How does a small helical protein grip a surface where greasy and charged side chains lie side by side? Nonpolar groups gain from being covered, whereas charged groups pay for any water they lose. The target here, a thioesterase domain-containing protein from Saprospira, presents such a mixture along its helices and loops. The binder is an 81-residue minibinder that meets it with helices 3 and 4.

Target sequence: MSKEKIAFVKAHEGQHIEGNISGLGAWLNAKILSVNEKTGMLQLEFEVRPDMLNPMSSLHGGAISAILDESMGMQLFVLSEDRAYYATSLQLDFVRAAFEGQKVIAQPELIRIGKRSANMRCLLLDQEGKVLAHGSSNYLQIPSS

Starting binder: PDLPNMSDEELEKLANDDDASEIVEELIEEAKNAPDKDKKKVRKKVIKVMLAFYKRLKKEGNTEAAKEVTKMGFQFMQSPN

Backbone model:
């Protein structure tokens, strides 16, 4: 299953993800920047839009939280076989501000994927490679009936 | 078609059909209704067929049809069953 998912996602390098089943995911409008064909590791690009800004006119911490959560979830989804997981934690640190019109790059990383649980982390970078934020999440497998 | 028992040759034949959108919709519905013992195998085959359709439609320059296959593919892959 993951091999087929990696191939499908790889074929869409350079494109936005169409057909997102969640409104929040569709609102984020992730672009597939790159896919490692052997490992399935993703880089996802997001544009900082006016409706993502906090009152100080920088990328809202809530939007950063959504970007990291979506990116880790997508990476885990691509690498999982026939198992589904739900997040049980999200921890993150905000490091550097980002501003309207900037492109930000999420680099989710699989820490561990097991039968019952998974662990993910993610960096959010600017186009120069400076860290904007980083986070981690833990997941539990959704039982099949 | 009987997805659980289809060969790779039969899958490629489906991917060369002129009506990609209709075929993909039928395959997604069959996967949704497949018995639990077959769901994993059937879902793999649907993803393979969607990728083959996408590649062919892109090569032919049919960008609108390719976009529809993309949308259905991401929706299908993100759906639990």

All structures and binding effects described here come from computation, and none has been measured. Each mutant is made from the best design so far and compared with it.

## Lys40Ser

What happens when Lys40, in binder helix 3, shrinks to serine?

Result: Predicted binding is unchanged. The lysine rests against target Asp82, and the serine hydrogen-bonds to that same residue. A small hydroxyl group apparently serves as well as a long, positive side chain.

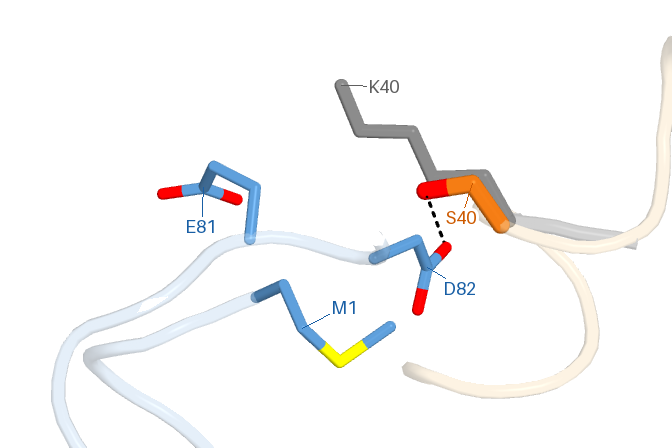
Lys40Ser beside target Met1, Glu81 and Asp82, with the old side chain gray, the new one orange and target residues blue. Dashes in these pictures mark polar contacts in a single prediction; a bond that most other predictions lack is treated as absent in the text.

## Arg43Ala

How does the design respond if Arg43, a turn further along, becomes alanine?

Result: The mutation leaves predicted binding unchanged. Both side chains touch target Met1, so this contact does not appear to need arginine's length or charge.

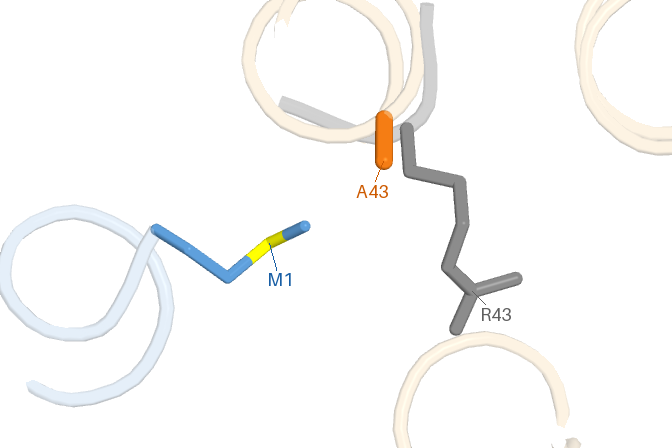
Arg43Ala with target Met1.

## Gln78Val

What is the effect of valine in place of Gln78 in binder helix 4?

Result: There is no change in predicted binding. Like glutamine, valine lies against target Ile21 and Phe77. These nonpolar partners should suit it, but removing the polar amide brings no evident advantage.

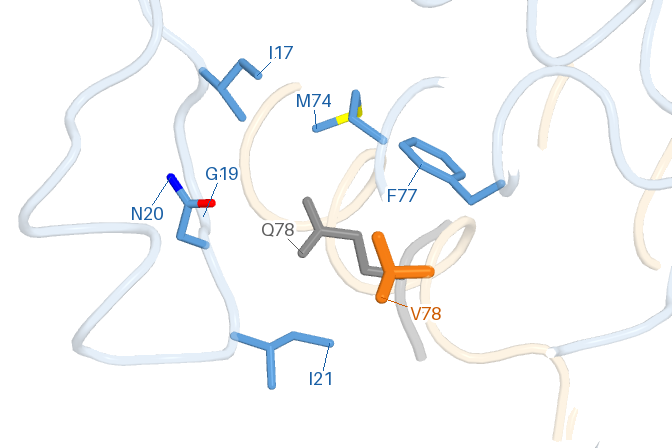
Gln78Val among target residues including Ile21, Met74 and Phe77.

## Lys40Glu

What follows from reversing the charge at binder position 40?

Result: Predicted binding holds level. Glutamate keeps the contact with target Asp82 but brings a negative charge close to target Glu81. Meanwhile binder Arg43 gains a salt bridge to Asp82, which may offset the repulsion.

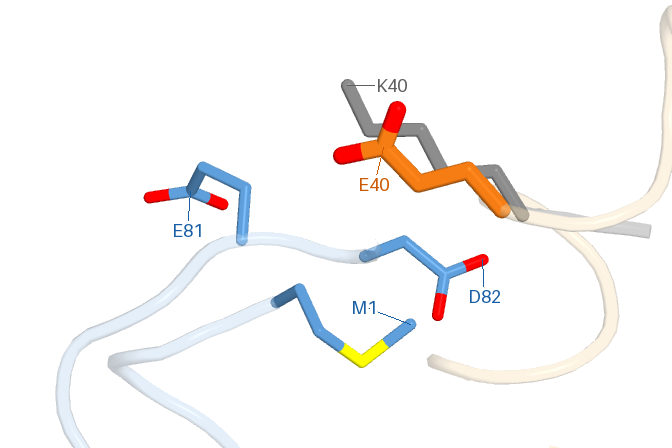
Lys40Glu near target Met1, Glu81 and Asp82.

## Lys40Met

And if binder Lys40 becomes methionine, similar in length but uncharged?

Result: Again predicted binding is unchanged. Methionine leans on target Asp82 as lysine does. With positive, negative, polar and nonpolar residues all comparable, position 40 seems to contribute little.

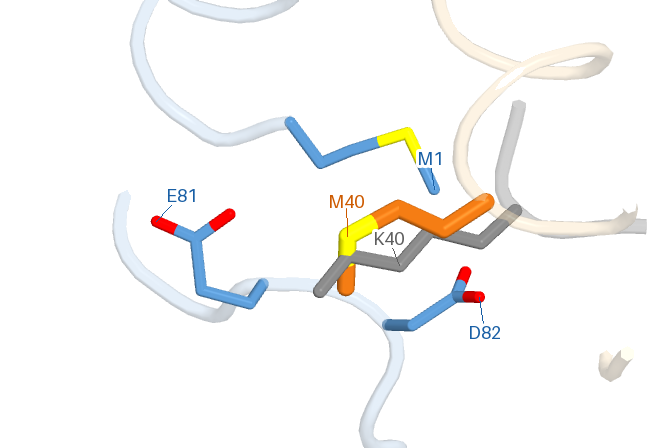
Lys40Met near target Met1, Glu81 and Asp82.

## Lys71Arg

How does arginine compare with Lys71 in binder helix 4?

Result: The two are equivalent in predicted binding. Each lies along the target loop at Glu18 and Gly19. Arginine offers more hydrogen-bond donors, but no salt bridge to Glu18 appears.

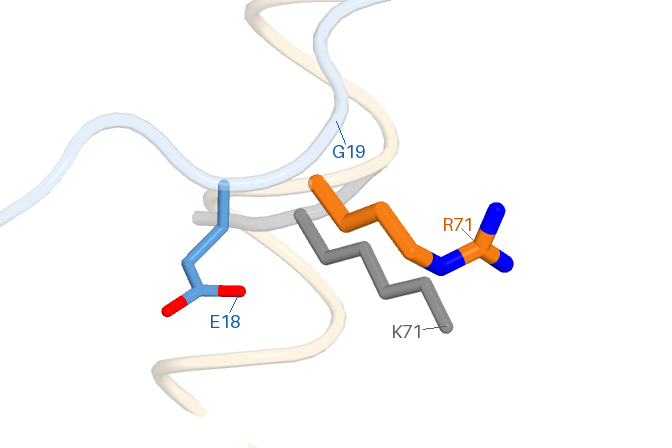
Lys71Arg alongside target Glu18 and Gly19.

## Tyr54Phe

What does removing the hydroxyl from Tyr54, in binder helix 3, do?

Result: Predicted binding stays the same. The hydrogen bond to target Gln15 disappears, while the ring still covers target Ala11 and His12. That bond probably adds little, since water can satisfy the same polar groups.

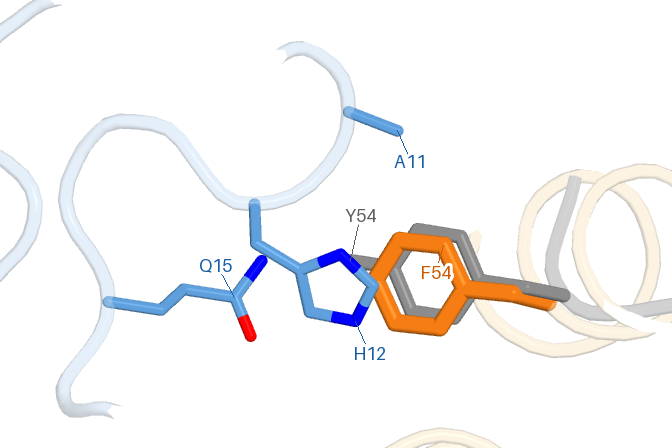
Tyr54Phe with target Ala11, His12 and Gln15.

## Ser79Asp

What happens when Ser79, in the loop after binder helix 4, becomes aspartate?

Result: No shift in predicted binding follows. Serine only grazes target Ile21, and aspartate makes no lasting contact, so its charge presumably stays in water.

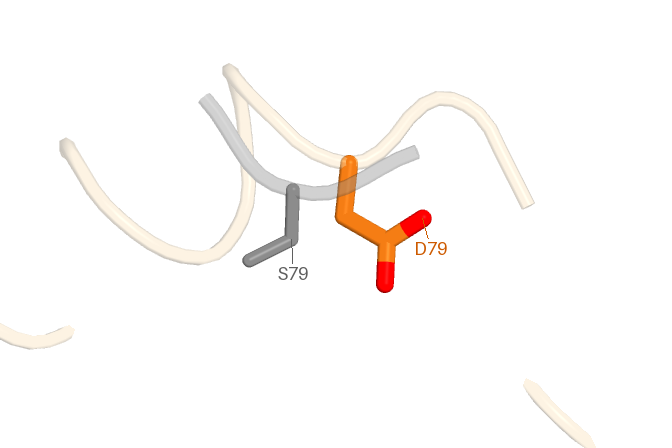
Ser79Asp, with no target residue near enough to draw.

## Ser79Ala

How does alanine fare at the same binder position?

Result: It too leaves predicted binding unchanged. The faint contact with target Ile21 again goes, suggesting that Ser79 lies outside the working interface.

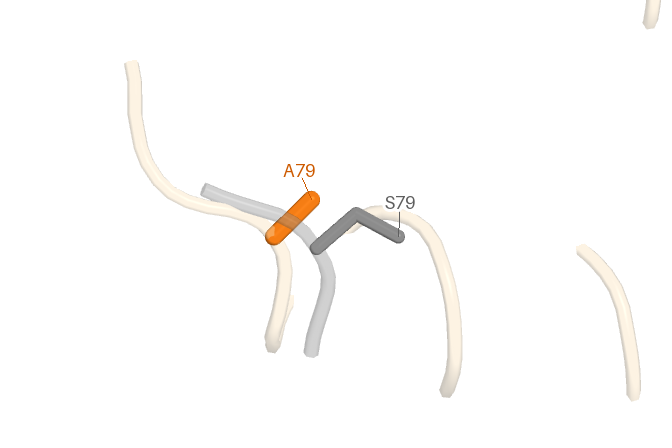
Ser79Ala, with no target residue in drawing range.

## Met77Leu

What comes of replacing Met77, in binder helix 4, with leucine?

Result: Predicted binding is unchanged. Methionine reaches target Lys5, Phe8 and Phe77, whereas leucine keeps Lys5 and Phe8 but loses Phe77. Binder Asn81 gains a hydrogen bond to the backbone of target Asp82, and the loss and gain may cancel.

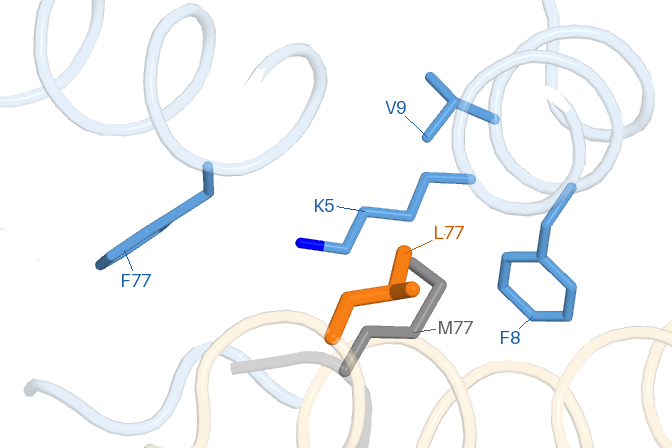
Met77Leu among target Lys5, Phe8, Val9 and Phe77.

## Ile47Lys

What does lysine do in place of Ile47 in binder helix 3?

Result: Predicted binding is reduced, and the mutant is set aside. Lysine keeps isoleucine's contact with target Glu4 and adds a salt bridge to target Asp82. Binder Arg43 also bridges to Asp82, and binder Phe74 reaches target Phe77, but binder Arg43 and Lys44 both lose target Met1.

The new salt bridges evidently do not pay for the change. One plausible reason is that a partly buried charge replaces a compact nonpolar group, costing both hydration and close fit.

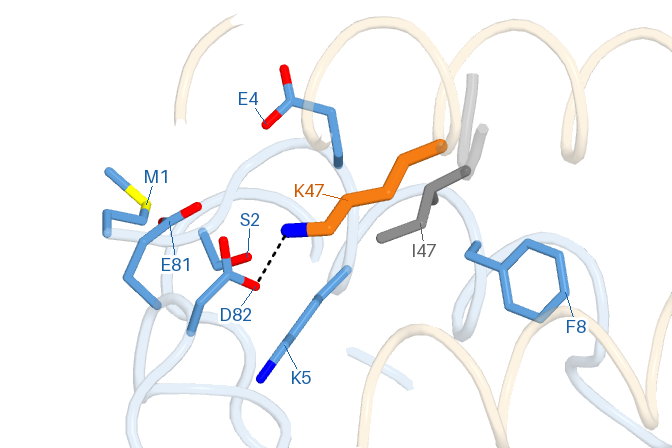
Ile47Lys amid target residues including Met1, Glu4, Lys5, Phe8 and Asp82.

## Lys67Gln

What if Lys67, in binder helix 4, becomes a neutral glutamine?

Result: The mutant matches the best design so far in predicted binding. Either side chain only brushes target Glu18, probably too loosely for the charge to matter.

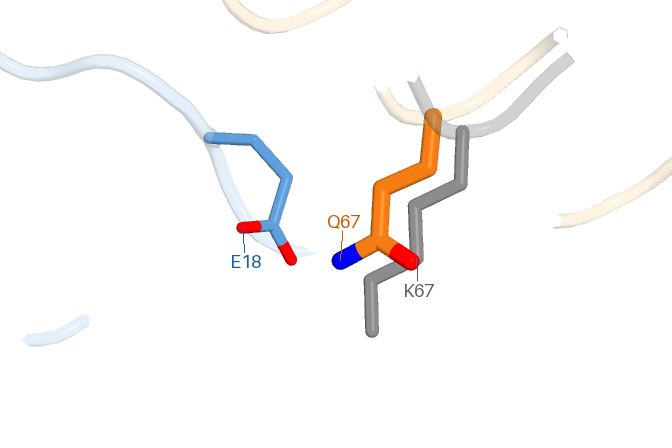
Lys67Gln near target Glu18.

## Lys71Phe

How does an aromatic ring perform at binder position 71?

Result: Predicted binding does not move. Phenylalanine meets target Glu18 and Gly19, just as lysine and arginine do. This stretch of loop seems to accept a large side chain whether charged or not.

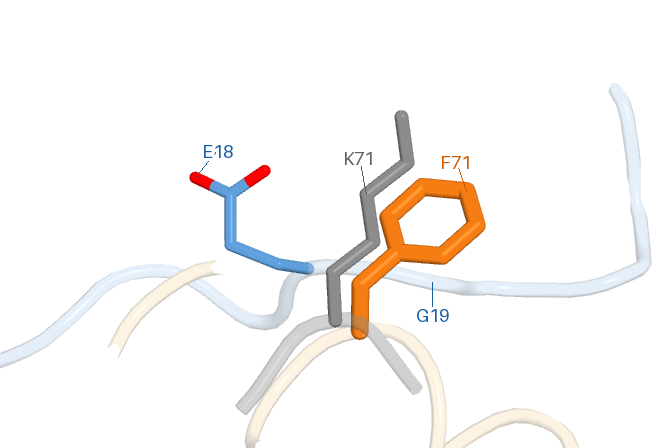
Lys71Phe alongside target Glu18 and Gly19.

## Met77Ile

What is the effect of isoleucine in place of binder Met77?

Result: Predicted binding is improved, and this mutant becomes the best design so far. Isoleucine retains methionine's partners, target Lys5, Phe8 and Phe77. Contacts also appear along binder helix 3: Lys40 with target Met1, Ile47 with target Lys5, and Met50 with target Phe8.

Leucine is similarly nonpolar yet gives no gain, so shape is the likely distinction. Isoleucine branches next to the backbone and is less flexible than methionine. It may fit snugly between the target's aromatic rings and let helix 3 settle closer.

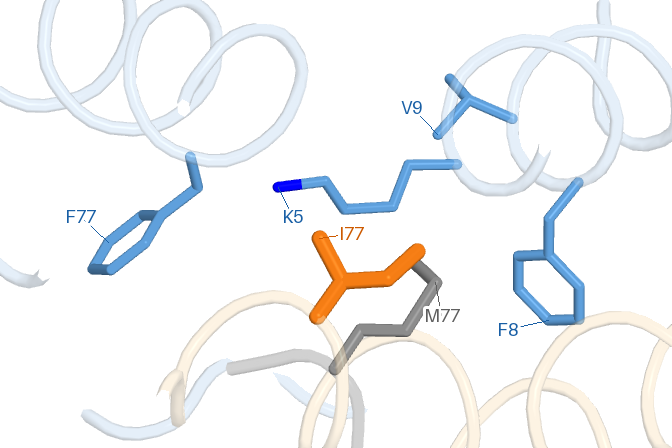
Met77Ile among target Lys5, Phe8, Val9 and Phe77.

## Thr70Ser

With Ile77 carried forward, what happens when Thr70 in binder helix 4 becomes serine?

Result: Predicted binding is unchanged. Serine preserves the hydrogen bond and close contact with target His12 but no longer touches target Glu18. Threonine's methyl group appears dispensable.

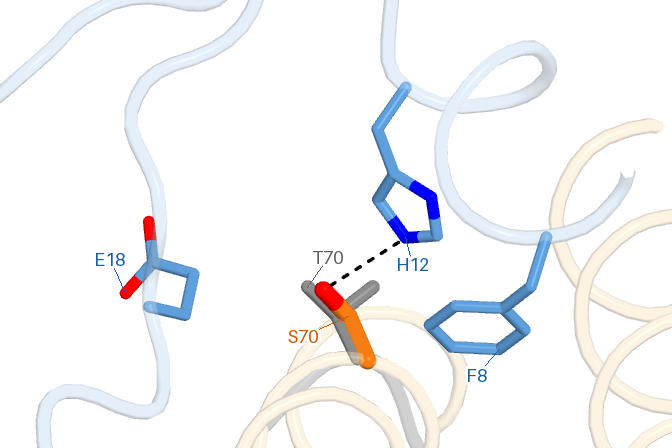
Thr70Ser with target Phe8, His12 and Glu18.

## Asp17Lys

What follows from reversing the charge of Asp17, in a binder loop?

Result: The mutation improves predicted binding, and the best design so far now carries Asp17Lys + Met77Ile. Neither aspartate nor lysine stays in touch with the target. Elsewhere, binder Lys40 loses target Met1 and binder Met50 loses target Phe8.

The contacts do not explain the gain. A more positive binder might suit the site's acidic residues, or the loop might better support the fold, but both ideas are conjecture.

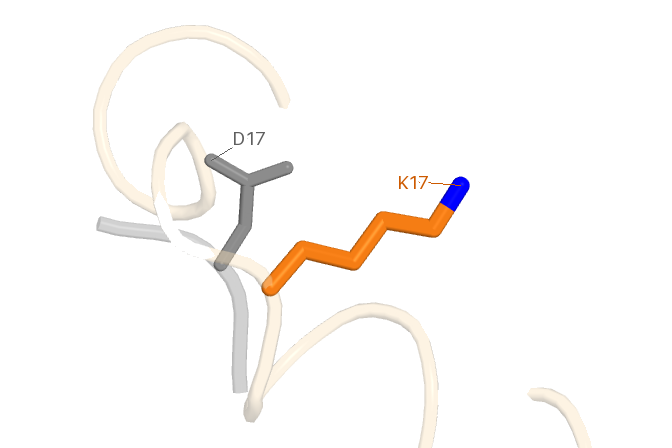
Asp17Lys, with no target residue close enough to show.

## Val69Ile

What does a slightly larger side chain do at Val69 in binder helix 4?

Result: Predicted binding remains where it is. Valine and isoleucine both just skim target Phe8, so the added carbon seems to cover little more surface. Binder Lys40 regains target Met1 without apparent benefit.

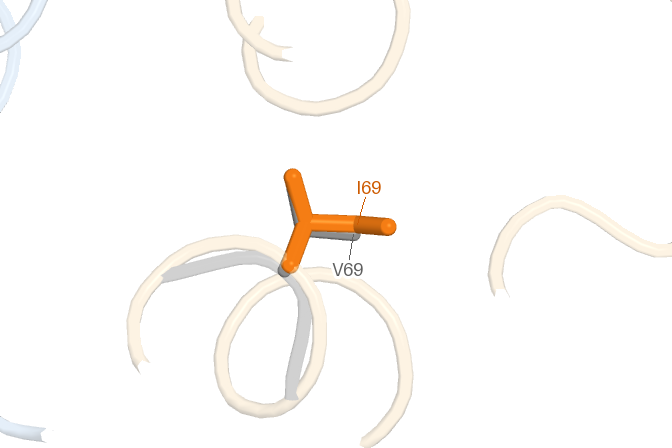
Val69Ile, with no target residue near enough to draw.

## Glu22Asp

How does shortening Glu22, in binder helix 2, affect the design?

Result: It makes no difference to predicted binding. Neither residue engages the target and the charge is conserved, so the interface probably sees little change.

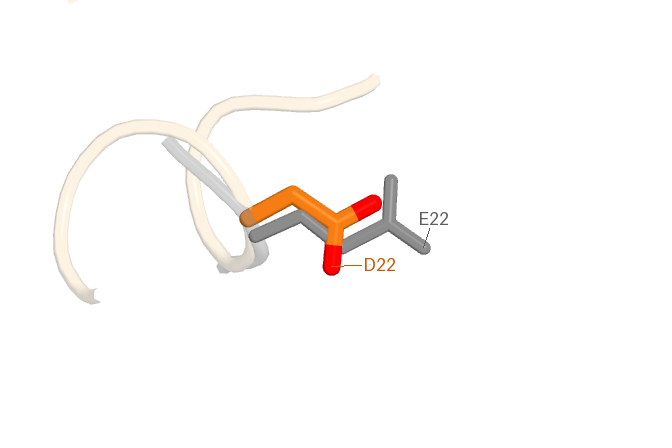
Glu22Asp, with no target residue in drawing range.

## Thr70Ser with Lys17 present

What does Thr70Ser do in the binder carrying Asp17Lys + Met77Ile?

Result: As before, predicted binding is unchanged. Serine keeps the hydrogen bond to target His12 and gives up target Glu18, while binder Phe74 gains a contact with target Gly19. The hydroxyl does the same job in both backgrounds.

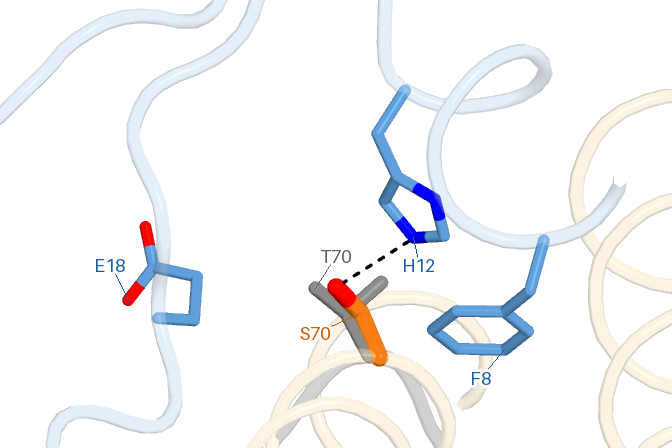
Thr70Ser in the Lys17 binder, with target Phe8, His12 and Glu18.

## The final design

The best design overall is Asp17Lys + Met77Ile. Its predicted binding is greatly improved over the start, and its interface is modelled with confidence.

Final binder: PDLPNMSDEELEKLANKDDASEIVEELIEEAKNAPDKDKKKVRKKVIKVMLAFYKRLKKEGNTEAAKEVTKMGFQFIQSPN

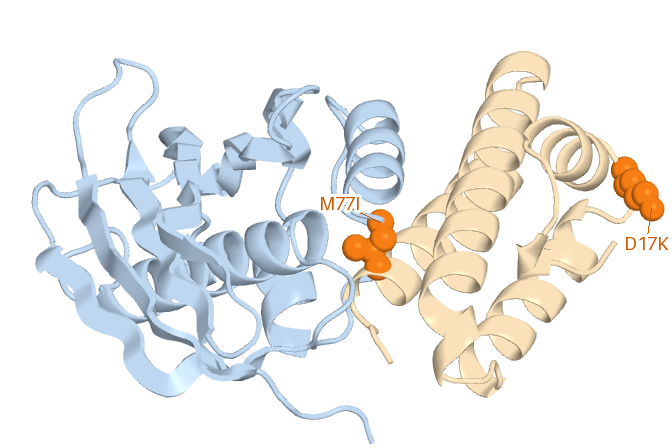
The final complex, with the target pale blue, the binder pale orange and the side chains that differ from the start as orange spheres.

## What this target wants

The predictions favor nonpolar cover for the target's first helix and the hydrophobic residues beside it. Binder Ile77 meets target Lys5, Phe8 and Phe77, and isoleucine outperforms both methionine and leucine there. Binder Ile47 lies against target Glu4 and Lys5 and is best kept nonpolar, judging from the lysine mutant. Binder Leu51 covers target Ala7 and Phe8, while binder Phe74 spans target Phe8, Val9, His12, Ile17 and Ile32. Neither is mutated here, so the case for large hydrophobic residues at 51 and 74 rests on the modelled structure.

Around target His12, the predictions accept either tyrosine or phenylalanine at binder position 54, and either threonine or serine at 70. Whether the ring and the hydroxyl are themselves required is untested.

The rim is permissive. Binder positions 40, 43, 67, 71, 78 and 79 tolerate every replacement tried. In the final model, binder Arg43 and Lys44 form salt bridges to target Asp82 and Glu4, and binder Pro80 rests on target Phe77 and the Asp82 to Ala84 loop, though no mutant isolates the value of these contacts. Away from the interface, the predictions favor lysine over aspartate at binder position 17, for reasons that remain unclear.

The move to avoid is trading nonpolar packing for charge, as at binder position 47, where predicted binding falls even though salt bridges are gained.